A nanobody against bacterial 3-dehydroquinate dehydratase

The surface this nanobody covers on bacterial 3-dehydroquinate dehydratase is made largely of loops, which offer exposed backbone for hydrogen bonding alongside aromatic and other nonpolar side chains. All structures and binding effects described here come from computation, and none has been measured.

Target sequence: MAKKQIEPGTKPLICTPLVGTTKELIFEQLQQVLSKRPDVIEWRADFFQDIANTDAVVAIAKQIQALCGDAPLIFTIRSQFEGGQPIALSDAEVIELDAAICKAAAAEYVDCELRNDLQRINKLRQAASQSGTKIIGSFHNFHQTPSRADIVNKLAEAAEKQLDVAKVAVMPQTLEDVLTLLSATLEAKSRLSIPLITMSMGKYGMVSRMIGGVFGTSLTFAVGAQASAPGQVPIEELRTVLQTVENTMGN

Starting nanobody: EVQLVESGGGLVQPGGSLRLSCAASGRINSIGNLGWYRQAPGKGRELVAGINARNGYTGYADSVKGRFTISRDNAKNTLYLQMNSLRPEDTAVYYCAFKKFIEGVGPLGLAYYWGQGTLVTVSS

Residues are numbered sequentially along each chain, without an antibody numbering scheme. At the start, the binder's CDR1 and CDR2 lie mainly along the target's Q80–A88 loop, while CDR3 reaches the target's F47, F142, H143 and Q232. Each variant changes the binder and is compared with the best design so far, the incumbent.

G59D, in CDR2, is predicted to destabilize the complex. The glycine hydrogen-bonds through its backbone to the target's Q80. Aspartate adds bulk and charge beside that bond, but the variant has no reliable pose, so the cause of the loss is unclear.

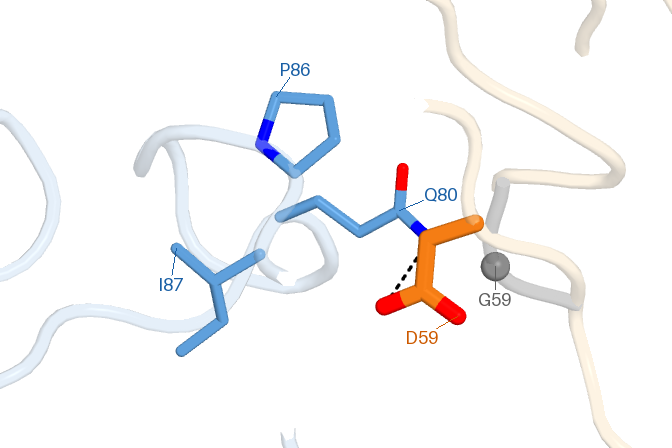
G59D beside the target's Q80, P86 and I87, with the old side chain gray, the new one orange and target residues blue. Dashes in these pictures mark polar contacts in a single prediction; the text counts only contacts that most of the models share.

G50Y in CDR2 with V105P in CDR3 comes out behind in the prediction. In the incumbent, the backbone of G50 bonds to the target's Q80, and V105 rests against its Q232. A large ring could crowd the first site and proline could constrain CDR3, but the binding geometry is too uncertain to tell.

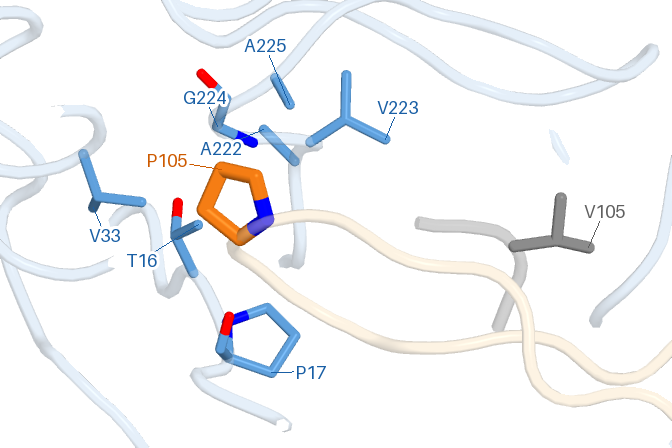
V105P near the target's P17, V33 and A222–A225, with the variant laid onto the earlier design's pose.

With G50Y and Y112T, the modelled interaction gets weaker, again without a trustworthy pose. Threonine replaces a CDR3 ring that lies against the target's F142 and H143. G50Y is common to both pairs, which makes it a suspect, although neither isolates it.

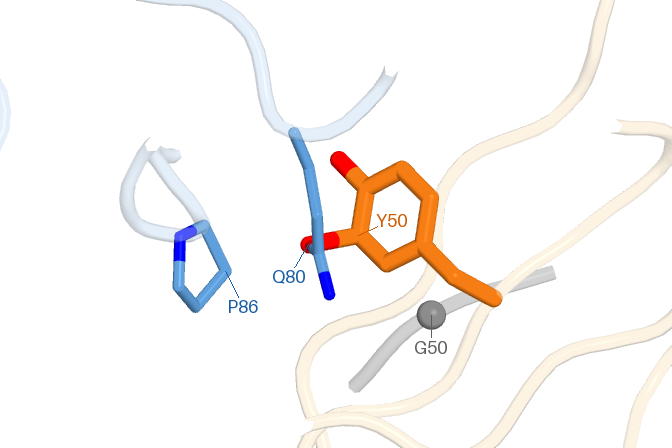
G50Y beside the target's Q80 and P86.

N33I in CDR1 with F101S in CDR3 gives a predicted loss. N33 bonds to the backbone of the target's G84 and touches P86, while F101 lies against the target's F47. Isoleucine cannot make that side-chain bond, and serine offers little nonpolar surface. The new placement is uncertain, and either change could be responsible.

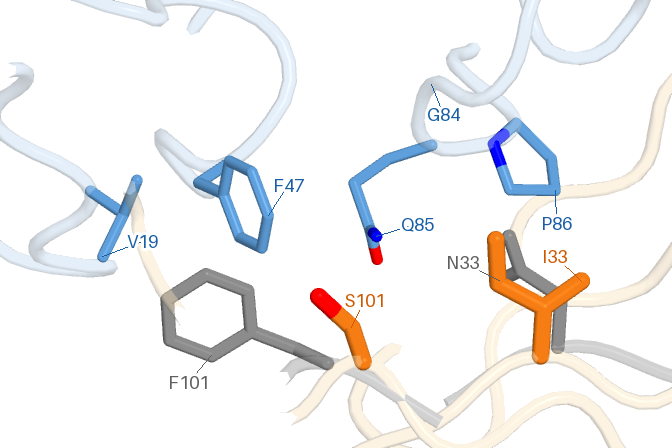
N33I and F101S near the target's F47, G84, Q85 and P86.

N33A with L110I, in CDR3, is predicted to stabilize the complex by a large margin, and becomes the incumbent. A33 keeps the contact with the target's P86 but gives up the bond to G84. I110 stays on the target's F142 and leaves G83. These contacts do not explain the gain, and neither change can claim it alone, but the asparagine's hydrogen bond is evidently dispensable.

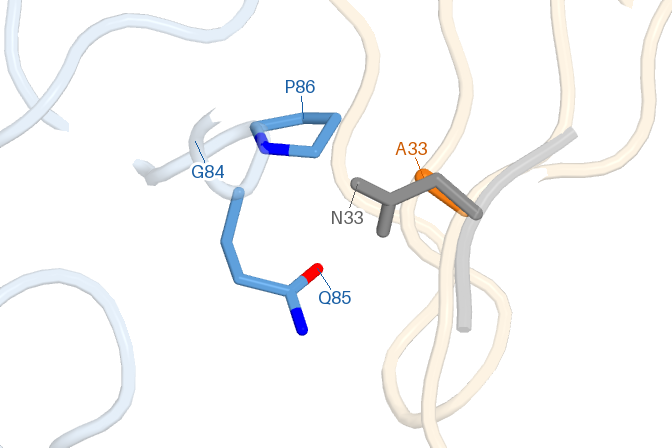
N33A beside the target's G84, Q85 and P86.

G109E, in CDR3, comes out ahead in the prediction and is carried forward. The glycine only grazes the target's Q232, whereas glutamate forms a salt bridge with its R209. Pairing these opposite charges probably accounts for the gain, which comes even though the binder's framework Y37 loses contact with the target's H143.

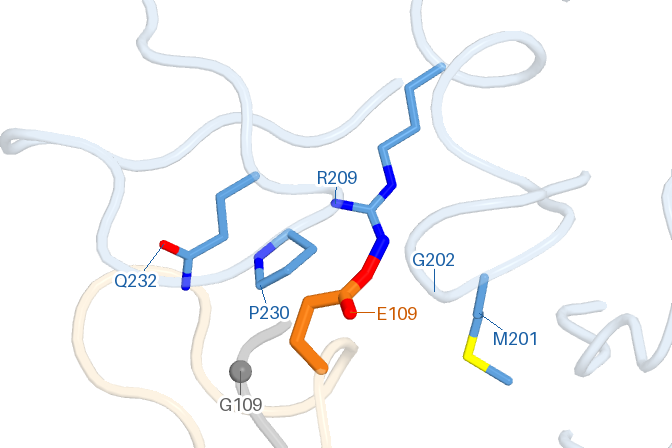
G109E among the target's M201, G202, R209 and Q232.

G59S with G106R, in CDR3, brings a large predicted loss, and no dependable pose emerges. In the incumbent, G59 bonds to the target's Q80 and G106 just brushes its P17 and V19. A long, charged arginine may fit poorly beside those nonpolar residues, though the serine could also contribute.

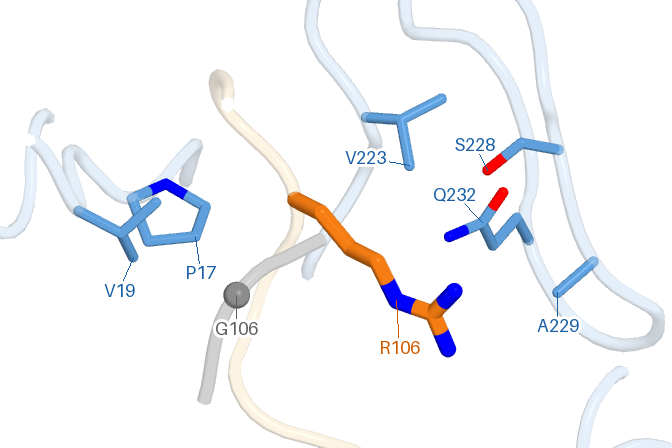
G106R near the target's P17, V19, V223 and Q232, with the variant laid onto the earlier design's pose.

With R54G in CDR2 and K99R in CDR3, the modelled interaction gets stronger, and this variant takes over as incumbent. R54 hydrogen-bonds to the target's T21 and Q49, while glycine makes no lasting contact. R99 keeps the lysine's bonds to the backbone of the target's Q80 and G84. Elsewhere, the binder's Y57 gains a bond to the backbone of Q49, and its N52 leaves P86. CDR2 may settle better without its arginine, or R99 may suit the backbone carbonyls better; the pair does not separate these possibilities.

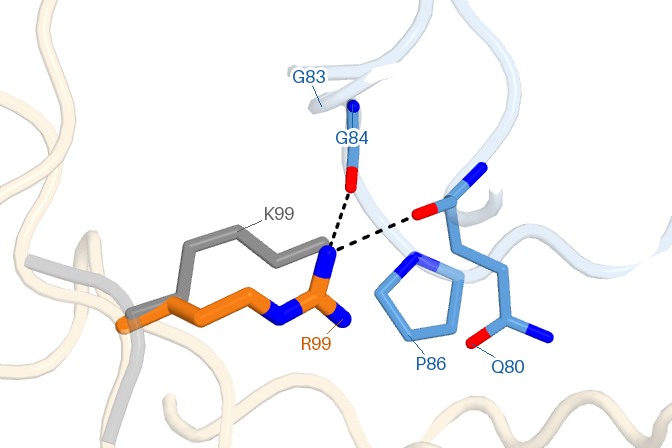
K99R beside the target's Q80, G83, G84 and P86.

G59D with V105F leaves the predicted interaction about the same, so the incumbent stays. D59 retains the backbone bond to the target's Q80 and also presses against Q80 and P86. F105 keeps the valine's contact with Q232 and adds the target's V223 and A225. The extra contact brings no evident benefit.

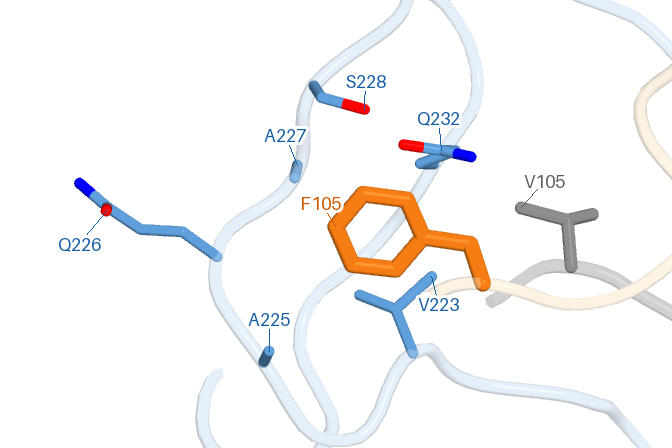
V105F near the target's V223, A225 and Q232, with the old binder laid onto the new pose.

G59D alone is also neutral in the prediction and is not kept. As in the pair, aspartate preserves the bond to the target's Q80 and adds contact with Q80 and P86. The same change is unfavorable in the starting design, so its effect appears to depend on the rest of the binder.

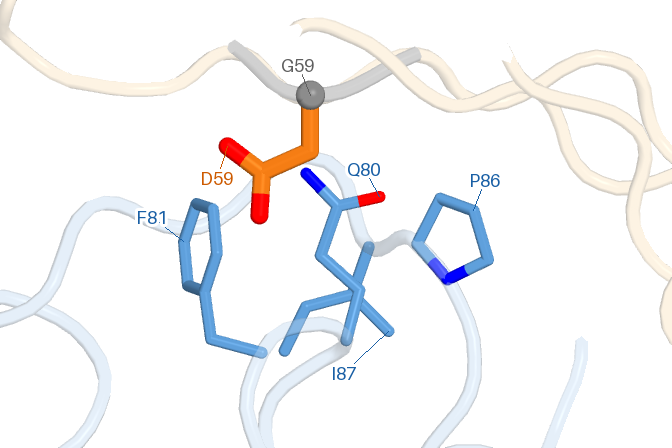
G59D beside the target's Q80, F81, P86 and I87.

Y57A, in CDR2, makes little predicted difference and is set aside. Tyrosine bonds to the backbone of the target's Q49 and covers I87 and A88, whereas alanine touches only I87. The ring and its bond therefore seem to contribute little, which argues against crediting that bond for the gain from R54G and K99R.

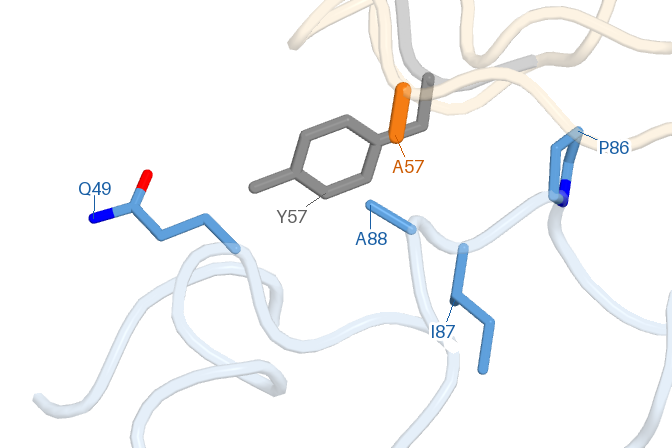
Y57A near the target's Q49, P86, I87 and A88.

F101I is predicted to destabilize the complex. Phenylalanine spans the target's F47, G84 and Q85, but isoleucine reaches only F47. The binder's I31 and N52 also lose their hydrogen bonds to Q85, with N52 now resting on P86. The broad, flat ring probably helps seat the target loop against these neighbors.

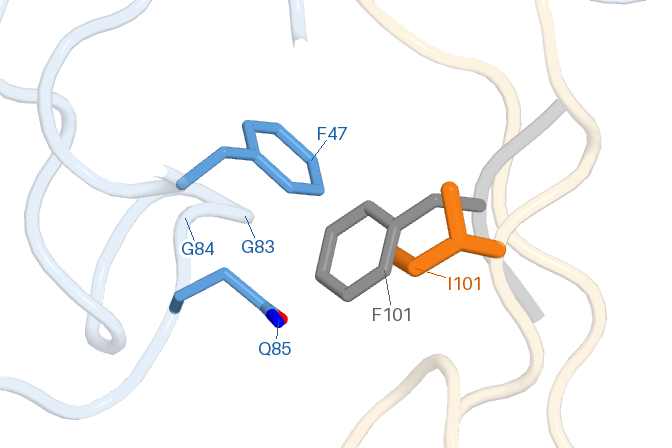
F101I beside the target's F47, G83, G84 and Q85.

V105P with E109F comes out behind in the prediction. Proline loses the valine's contact with the target's Q232 and only skims residues including P17, V33 and G224. F109 lies against the target's A229, giving up the glutamate's salt bridge to R209 and its bond to the backbone of G202. The binder's P107 gains contact with V223, while its L108 leaves V19 and its Y57 releases Q49. The missing charge is a plausible cause, given the gain from G109E, but proline may share the responsibility.

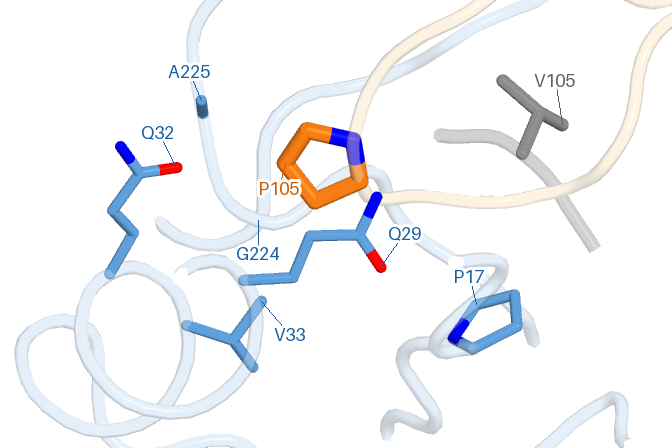
V105P near the target's P17, Q29, Q32, V33 and G224, with the old binder laid onto the new pose.

With I31L in CDR1 and F101V, the modelled interaction gets weaker. Leucine preserves the isoleucine's contact with the target's F47 and its backbone bond to Q85. Valine keeps F47 but loses G84 and Q85. The binder's N52 again trades its Q85 bond for contact with P86, and its R99 shifts from Q80 toward G84 and Q85. The resemblance to F101I points to the missing ring, although I31L is not tested alone.

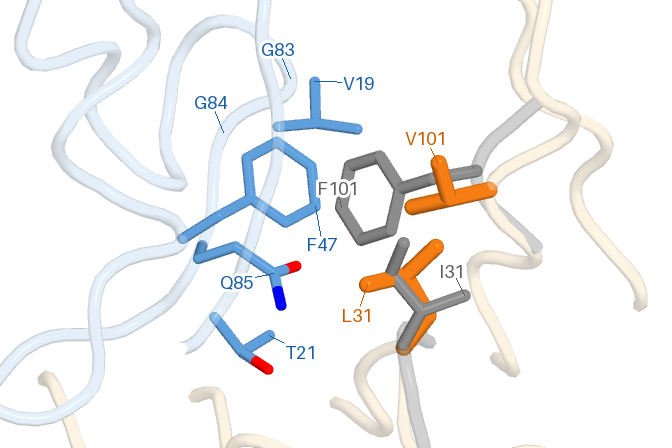
I31L and F101V near the target's F47, G83, G84 and Q85.

V105F alone leaves the prediction essentially level and is not adopted. The ring leaves the target's Q232 for Q29, Q32, V33 and V223–A225, and the binder's G106 gains a backbone bond with A222. Phenylalanine sits differently here than it does alongside G59D, and neither arrangement yields a predicted gain.

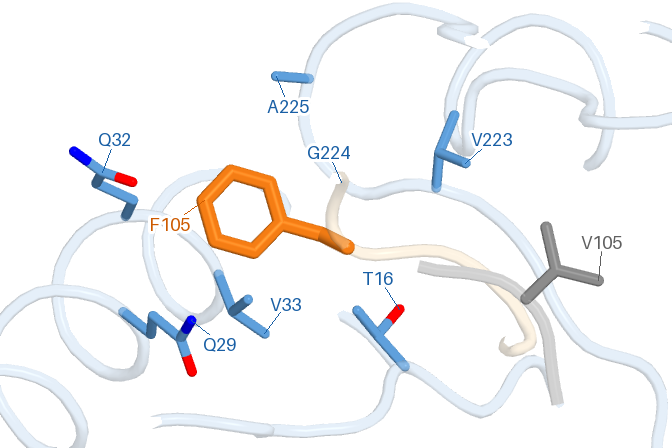
V105F near the target's Q29, Q32, V33 and V223–A225, with the old binder laid onto the new pose.

The best design overall carries N33A, R54G, K99R, G109E and L110I. It comes out far ahead of the start in the prediction, with a confidently modelled interface.

Final nanobody: EVQLVESGGGLVQPGGSLRLSCAASGRINSIGALGWYRQAPGKGRELVAGINAGNGYTGYADSVKGRFTISRDNAKNTLYLQMNSLRPEDTAVYYCAFRKFIEGVGPLEIAYYWGQGTLVTVSS

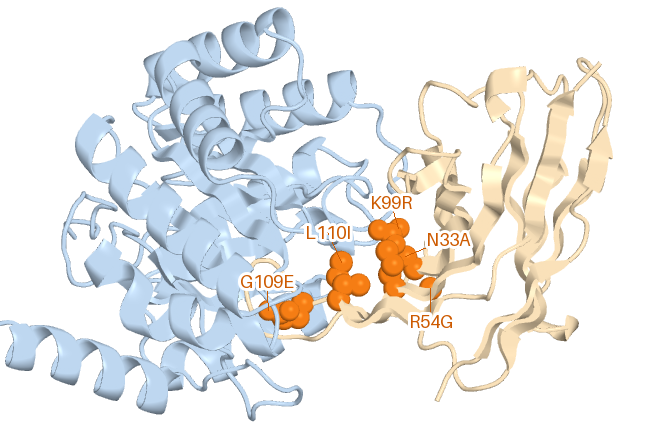
The whole final complex, with the target pale blue, the binder pale orange and side chains that differ from the start shown as orange spheres.

The predictions favor a binder that holds the target's Q80–A88 loop while CDR3 spreads over the neighboring surface. The clearest preferences are for an acidic side chain at binder position 109, facing the target's R209, and an aromatic ring at 101, spanning F47, G84 and Q85. Alanine at 33 with isoleucine at 110, and glycine at 54 with arginine at 99, are favored as pairs. The binder's I31, N52, G59 and R99 hydrogen-bond to the loop. Its P107 sits against the target's H140, A169, M199 and M201, and its L108 against V19, R44 and F47, although neither position is varied.

The predictions give no reward for extra bulk at 59 or 105, and tolerate alanine at 57. They argue against smaller aliphatic residues at 101 and, less firmly because these changes appear only in pairs, against tyrosine at 50, proline at 105, arginine at 106 and phenylalanine in place of the glutamate at 109.